# Antibody swaps against an AMP-binding enzyme C-terminal domain

An isoleucine in a surface loop, two positions from a lysine, marks the site studied here. The target is an AMP-binding enzyme C-terminal domain-containing protein, possibly just one domain of it, and the binder is an antibody Fv. All structures and outcomes are computed, with none checked by experiment.

Target: MILSSGFNVYPREIDEVMYTHPKVLRACAVGVPDEKRGESVKLFIVLKPGATMTESEAIDYCKVRLSAYKVPKYVEFIDELPLTAIGKPDRKVLKQRELEKLKS

Starting antibody: VH: EVQLVQSGAEVKKPGESLNISCKASGYSFTDHDIAWVRQLPGKGLEWMGIILLRISITRYSPSFQGQVTISADKSISTAYLQWRSLKASDSAVYYCARQRLTDTGFDLWGRGTLVTVSS VL: QSVLTQPPSVSGAPGQRVTISCAGSSSNIRAGDDVYWYQQLPGTAPKLLIYGNNERPSGVPDRFSGSKSGTSASLAITGLQAEDEADYYCQSEGNSPNDGVVFGTGTKVTVL

Predicted complex (target, then binder):
Amino acid sequence: MILSSGFNVYPREIDEVMYTHPKVLRACAVGVPDEKRGESVKLFIVLKPGATMTESEAIDYCKVRLSAYKVPKYVEFIDELPLTAIGKPDRKVLKQRELEKLKS
Amino acid sequence: EVQLVQSGAEVKKPGESLNISCKASGYSFTDHDIAWVRQLPGKGLEWMGIILLRISITRYSPSFQGQVTISADKSISTAYLQWRSLKASDSAVYYCARQRLTDTGFDLWGRGTLVTVSS
Amino acid sequence: QSVLTQPPSVSGAPGQRVTISCAGSSSNIRAGDDVYWYQQLPGTAPKLLIYGNNERPSGVPDRFSGSKSGTSASLAITGLQAEDEADYYCQSEGNSPNDGVVFGTGTKVTVL
């Protein structure tokens, strides 16, 4: 659960929306620290081989399908997601990586 | 109709090989993941492993690693559970189940395949 | 290896509330992990009742509800009906490095 501007945002709901996109192989939303909101939504996307997408395209896709407060503030495209022991995207590892970026 | 159709009951002897199947219909097979779950007679459920069809990888429970092989044929929307050499202790009902994309819940189940291994 | 412990059985009269506990540990119900619940009617495959600790799939009546506190979870059945007589299993998220997905020990619900 991500707490953004006092709203509860469930990252799974964002992931589910992104899995409906024909170019998306995997997706994983996390909360990242935000000075104004407490947390904001950052969405990680792995694209299907040969596909391309912009941050604006991903955000616009979410805007049509989610309430405004659930729409990701940031989108990052990556080649691979970290995986749990059962092969699902590891949201905790992604969040920890983002927190470590802020310490430097 | 959205369903997982499993192959029929099997009666086998120890040392024989076995391949049981789980055919998906009514949804996009390659967009979802398929797990196998064992239920020993009168016992609870045991997760055996999963094939992640979107990224073509397989993960096993530590208890079942090396004991079975999980595979799939995407062209016929079918997942498989295979033994090289059955033991009497493999007698059980085996379920295939579709795992939800974004979490580990199983929202669609086959009816199960009864495997009986006896001499 | 790790265990999610459930009572072996619970019972209630029609219309009553029953609860089923699922006791884990920090090794199998980690902070931020979800717990799932399944109903298995006699002679049938399991059916998903609860995901995300407290969310119901379409078609599951609202008399089934779930909760999680710390390393424990609970399933409640209100307005108990004869067709609720079944085995019930909790399930871990599968985020433990040593276990994968773990199902609970199972609880038989008897309607009196």
């Amino acid at each position: 659960m991500i707490l953004s501007s006092g709203f509860n945002v469930y990252p799974r709901e964002i992931d589910e929306v992104m899995y409906t996109h024909p170019k998306v192989l995997r997706a994983c939303a996390v909360g990242v620290p935000d000075e104004k909101r407490g947390e904001s939504v950052k969405l990680f996307i792995v694209l299907k081989p040969g596909a391309t997408m912009t941050e604006s395209e991903a955000i616009d896709y979410c805007k049509v399908r989610l309430s405004a407060y659930k729409v990701p503030k940031y989108v990052e495209f990556i080649d691979e997601l970290p995986l749990t022991a059962i092969g699902k995207p590891d949201r905790k590892v992604l969040k920890q990586r983002e927190l470590e970026k802020l310490k430097s | 109709e959205v369903q997982l159709v499993q192959s029929g009951a099997e009666v086998k002897k120890p040392g024989e090989s076995l391949n049981i199947s789980c055919k998906a219909s009514g949804y996009s097979f390659t967009d979802h993941d398929i797990a196998w779950v064992r239920q020993l007679p009168g016992k609870g459920l045991e997760w055996m492993g999963i094939i992640l069809l979107r990224i073509s990888i397989t993960r096993y429970s530590p208890s079942f690693q090396g004991q079975v092989t999980i595979s799939a044929d995407k062209s016929i929307s079918t997942a498989y559970l295979q033994w090289r050499s059955l033991k009497a202790s493999d007698s059980a009902v085996y379920y295939c189940a579709r795992q939800r994309l974004t979490d580990t819940g199983f929202d669609l189940w086959g009816r199960g395949t009864l495997v009986t291994v006896s001499s | 290896q790790s265990v999610l412990t459930q009572p072996p059985s619970v019972s209630g009269a029609p219309g009553q509330r029953v609860t089923i506990s699922c006791a884990g540990s920090s090794s199998n119900i980690r902070a931020g992990d979800d717990v799932y619940w399944y109903q298995q009617l006699p002679g049938t495959a399991p059916k998903l009742l609860i995901y995300g600790n407290n969310e119901r799939p379409s078609g599951v009546p609202d008399r089934f509800s779930g909760s999680k506190s710390g390393t424990s979870a609970s399933l409640a059945i209100t307005g108990l009906q004869a067709e609720d007589e079944a085995d019930y299993y909790c399930q871990s998220e599968g985020n433990s490095p040593n276990d994968g997905v773990v199902f609970g020990t199972g609880t038989k619900v008897t309607v009196l």

H: and L: mark the antibody's heavy and light chains, each numbered sequentially; unprefixed residues are the target's. At the start, H:W47, H:R59, H:T104 and L:V101 surround I86, while H:D33 pairs with K88. CDR-H3 lies along the helix bearing R12, E16 and Y19. Each mutant is built on and compared with the current lead, initially this design.

## H:I55T and L:G94S

What do small hydroxyl side chains do in CDR-H2 and CDR-L3?

Result: The mutant is predicted to destabilize the complex greatly, and no reliable binding mode emerges. Threonine offers less nonpolar surface than the isoleucine that rests against L25 and R26. Serine may crowd A85 and I86, which the glycine just grazes.

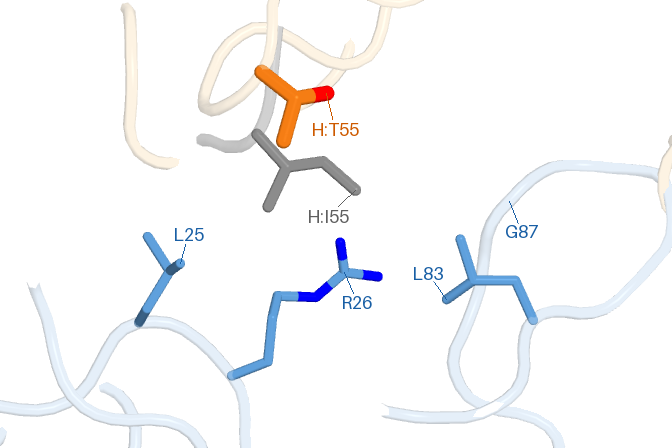
H:I55T overlaid on the earlier pose near L25, R26 and L83, with the old side chain gray, the new orange and target residues blue. Throughout, dashed lines are the polar contacts of just the one model drawn; the discussion ignores those that don't recur across predictions.

## H:D103P, L:A31D and L:D34E

How does a CDR-H3 proline fare alongside acidic swaps in CDR-L1?

Result: It comes out ahead in the prediction and becomes the current lead. H:P103 still touches R12 without the salt bridge, and L:D31 loses the backbone hydrogen bond to K92. As the antibody repositions, the longer L:E34 switches from R12 to K88, which H:D33 releases, and L:R30 pairs with D90. No swap can be credited alone.

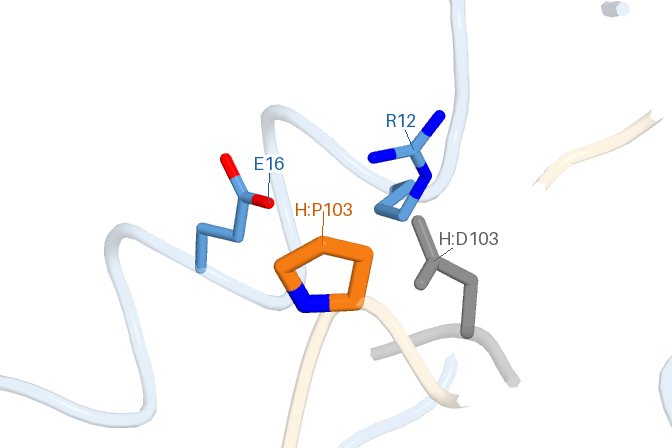
H:D103P beside R12 and E16.

## H:T104Y, L:E34W and L:V101L

What happens when three CDR side chains grow?

Result: This is expected to be a much weaker binder, without a dependable pose. Tryptophan cannot replace L:E34's salt bridge to K88, and tyrosine may crowd that lysine, which H:T104 touches. L:V101 has no lasting contact to lose.

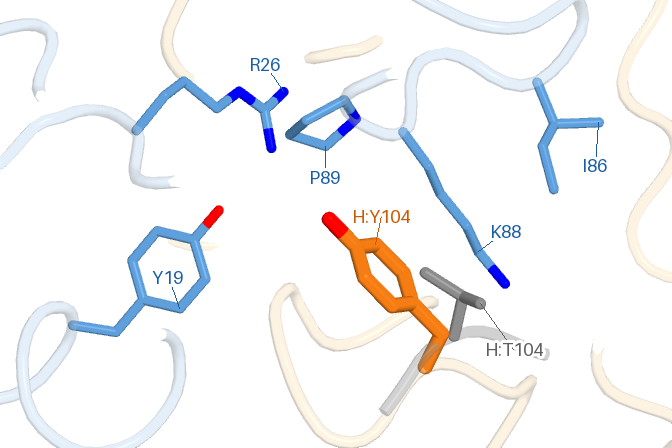
H:T104Y among Y19, I86, K88 and P89.

## H:P103G and L:E93R

How do a flexible CDR-H3 residue and a CDR-L3 charge reversal combine?

Result: The pair is computed to be highly unfavorable, leaving the placement uncertain. L:E93 pairs with K88 and lies along T84 and I86, so arginine probably brings repulsion. Glycine also removes the proline ring that meets R12.

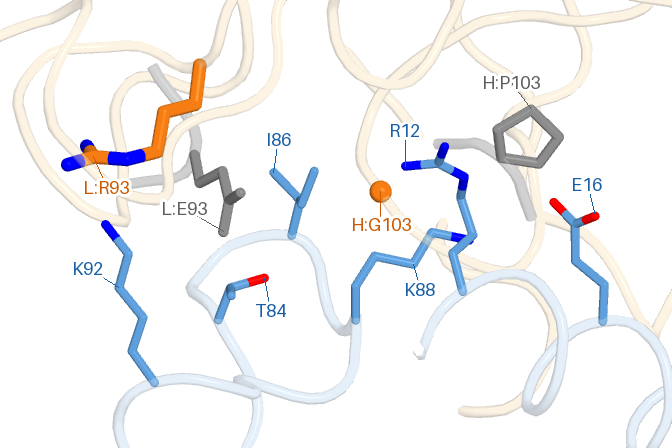
L:E93R and H:P103G with R12, T84, I86 and K88.

## H:I55V and H:T104W

What follows from trimming CDR-H2 while enlarging CDR-H3?

Result: The mutant comes out behind in the prediction. Valine keeps L25 but no longer reaches R26, and H:R54 loses its hydrogen bond to the L25 backbone. Tryptophan adds Y19 and P89 to the K88 contact, apparently without compensating.

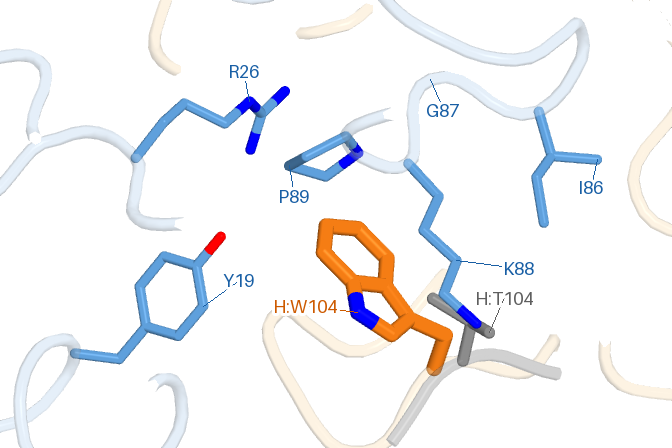
H:T104W near Y19, K88 and P89.

## L:R30G, L:E93D and L:V101I

What comes of dropping a CDR-L1 arginine and resizing two CDR-L3 residues?

Result: These swaps are predicted to destabilize the complex substantially. Glycine gives up D90 and K92. The shorter L:D93 still pairs with K88 but loses T84, A85 and I86, including backbone hydrogen bonds. L:I101 gains A85 and I86, seemingly too little in return.

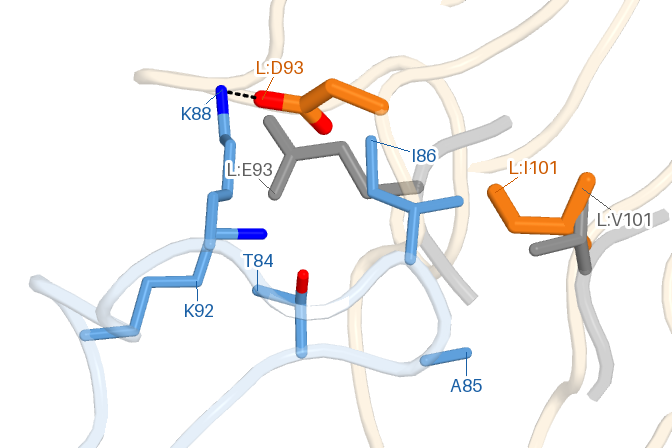
L:E93D and L:V101I beside T84, A85, I86 and K88.

## L:R30L and L:E55N

How does the light chain respond to neutralizing two charges?

Result: A far weaker binder is expected, and the model finds no convincing arrangement. Leucine cannot pair with D90, nor asparagine form a salt bridge with R12. Either loss could be responsible.

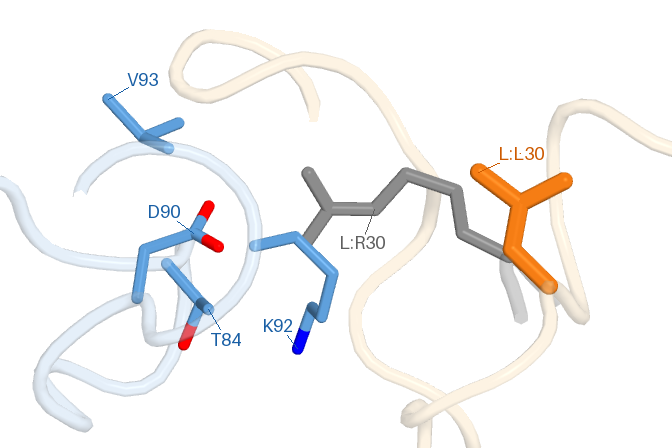
L:R30L superimposed on the earlier pose near D90 and K92.

## H:T104Y and L:Y36I

What if CDR-H3 gains a tyrosine and CDR-L1 loses one?

Result: The mutant falls far behind in the prediction. H:Y104 meets I86 and K88 and hydrogen-bonds to the G87 and K88 backbone. However, L:I36 loses the tyrosine's I86 contact and L:E34 parts from K88, suggesting that the new ring comes at its neighbors' expense.

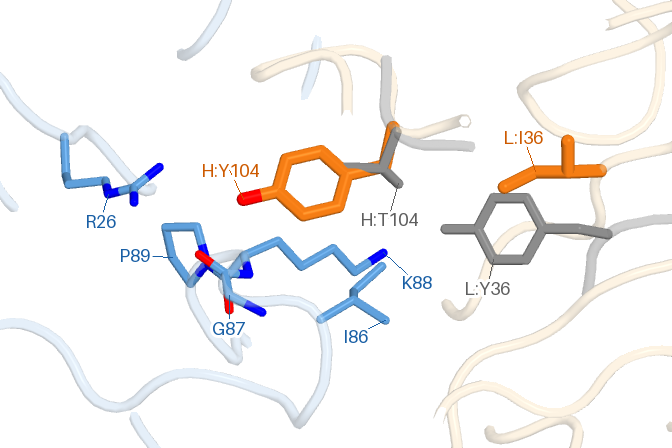
H:T104Y and L:Y36I around I86, G87 and K88.

## H:Q99V and H:P103D

What do a valine and a restored aspartate do in CDR-H3?

Result: They are predicted to stabilize the complex, and both carry forward into the current lead. H:D103 regains the R12 salt bridge and adds a backbone hydrogen bond to K88. Valine loses glutamine's bond to the I86 backbone and only brushes K88. The antibody resettles, with H:D33 replacing L:E34 at K88 and H:R54 returning to Y19. These recovered contacts may explain the gain.

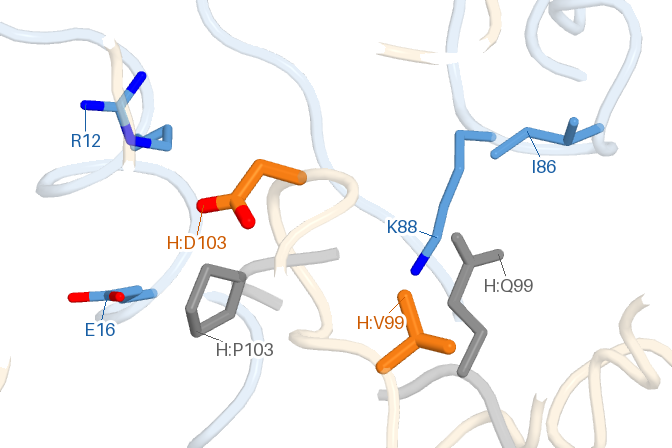
H:P103D and H:Q99V with R12, E16, I86 and K88.

## H:R100N and H:T104F

How does CDR-H3 handle losing a charge and gaining a ring?

Result: The combination is computed to be strongly unfavorable. Asparagine keeps the backbone bond to K88 and avoids repulsion from R12, but forfeits the E16 salt bridge. Phenylalanine extends from I86 to T84 and K88, yet added contact again accompanies a setback.

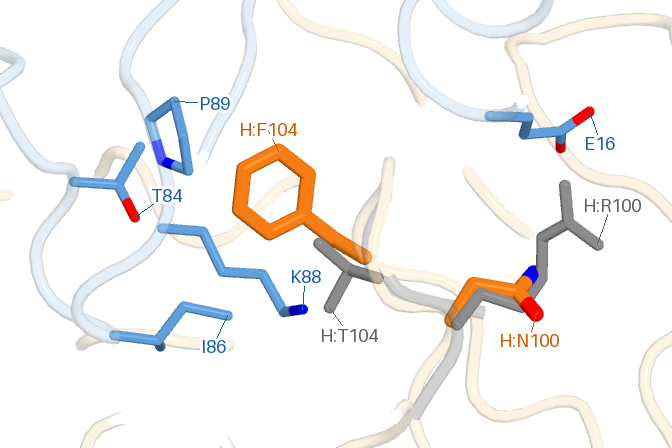
H:T104F and H:R100N near E16, T84, I86 and K88.

## H:L52F and H:R100A

What about an aromatic in CDR-H2 with an alanine in CDR-H3?

Result: Binding is expected to be much weaker, with no trustworthy pose. Alanine cannot pair with E16, and phenylalanine may fit poorly where leucine sits against G87.

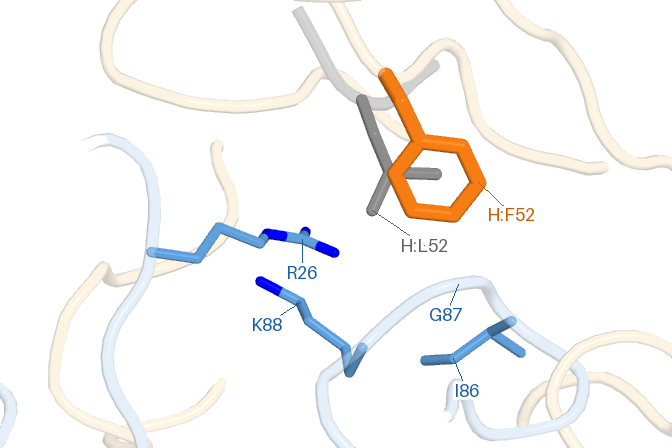
H:L52F laid onto the earlier pose beside R26, I86 and G87.

## H:I55E and L:V101I

How does a CDR-H2 acid perform with a slightly larger CDR-L3 residue?

Result: The swaps are predicted to destabilize the complex. Glutamate forms a salt bridge with R26 but abandons L25, while L:I101 simply keeps I86. L:D33 also loses K92. Charge pairing seems a poor substitute for H:I55's nonpolar fit.

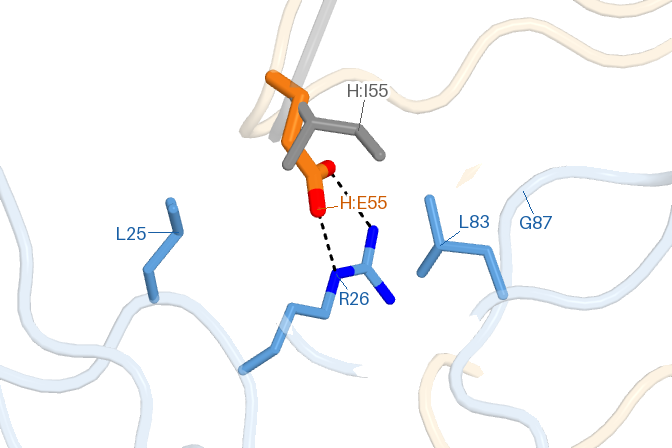
H:I55E near L25 and R26.

## H:D33I and H:I50L

What is the effect of nonpolar swaps in CDR-H1 and CDR-H2?

Result: The prediction puts this mutant far behind. H:I33 loses the K88 salt bridge and only skims I86 and G87. H:L50 keeps I86, but H:W47 and H:R59 lose it, so both charge pairing and packing probably suffer.

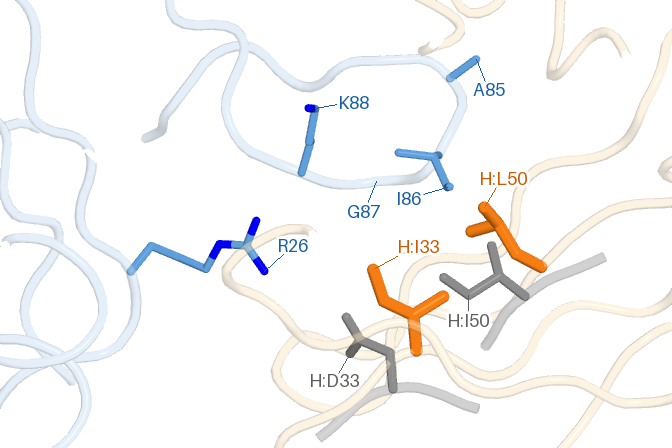
H:I50L and H:D33I around I86, G87 and K88.

## H:L101A, H:D103L and L:G94T

What happens when both CDR3 loops change?

Result: The set is computed to be very unfavorable. H:A101 still meets Y19, with less surface to offer, and H:L103 touches R12 without a salt bridge. L:T94 loses glycine's faint contact with T84 through I86. The earlier H:P103 lead also lacked that bridge, so its loss may not be the whole explanation.

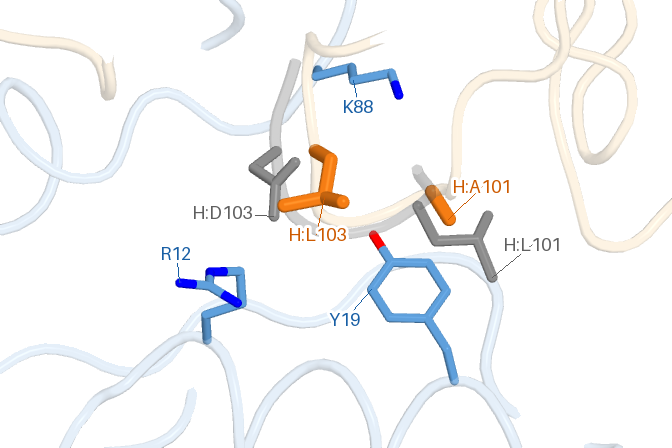
H:D103L and H:L101A with R12, Y19 and K88.

## H:L52D, L:Y51E and L:G100I

How do two new acids and a CDR-L3 isoleucine fare?

Result: A far weaker binder is predicted. H:D52 trades G87 for a salt bridge with R26, while H:I55 loses L25 and R26. In the framework, L:E51 scarcely reaches R12, which the tyrosine rests against. L:I100 gains A85 and I86, apparently without offsetting the lost packing.

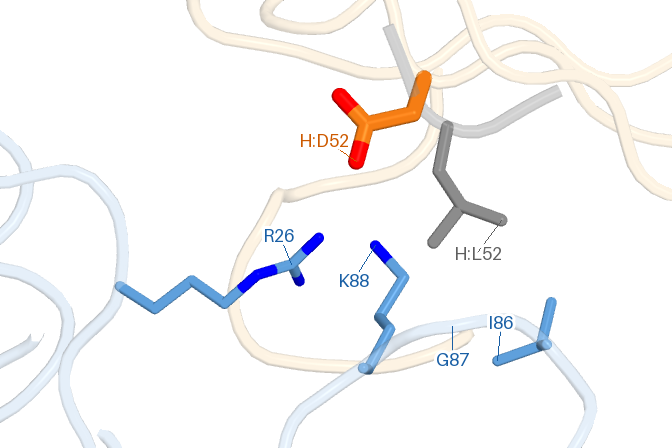
H:L52D beside R26 and G87.

## What the target wants

The best design is the lead produced by H:Q99V and H:P103D. It differs from the start by H:Q99V, L:A31D and L:D34E, and is expected to be a much stronger binder, with a confidently modelled interface.

Final antibody: VH: EVQLVQSGAEVKKPGESLNISCKASGYSFTDHDIAWVRQLPGKGLEWMGIILLRISITRYSPSFQGQVTISADKSISTAYLQWRSLKASDSAVYYCARVRLTDTGFDLWGRGTLVTVSS VL: QSVLTQPPSVSGAPGQRVTISCAGSSSNIRDGDEVYWYQQLPGTAPKLLIYGNNERPSGVPDRFSGSKSGTSASLAITGLQAEDEADYYCQSEGNSPNDGVVFGTGTKVTVL

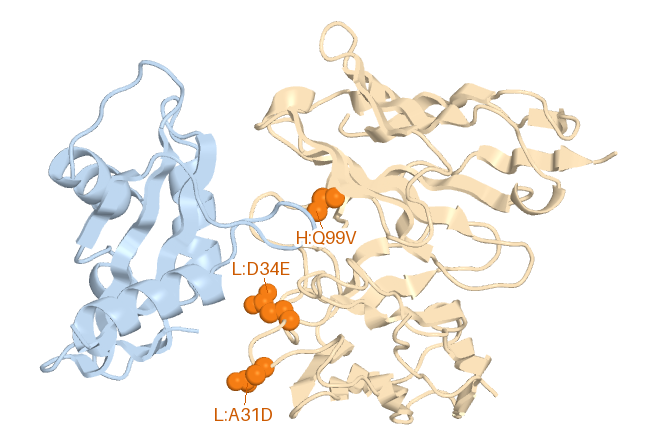
The final complex, with the target pale blue, the binder pale orange and side chains that differ from the start as orange spheres.

The predictions favor acids facing the target's basic residues: H:D33 at K88, L:D33 at K92, and H:D103, L:E34 and L:E55 at R12. In return, E16 suits the positive H:R100, while H:R54 and H:R59 hydrogen-bond to exposed target backbone.

They also favor closely fitted nonpolar surfaces: H:W47, H:I50, H:T104 and L:V101 around I86, H:L52 at G87, H:I55 across L25 and R26, and H:L101 and H:T102 along Y19.

Every mutant with an aromatic at H:104, or any swap at H:52, H:55, H:100, L:30, L:93, L:94 or L:101, is predicted to lose ground. Because swaps always come in groups, these warnings are provisional. Overall, the predictions favor keeping the fitted packing and avoiding extra bulk around I86 and K88, or acids aimed at R26 in place of nonpolar side chains.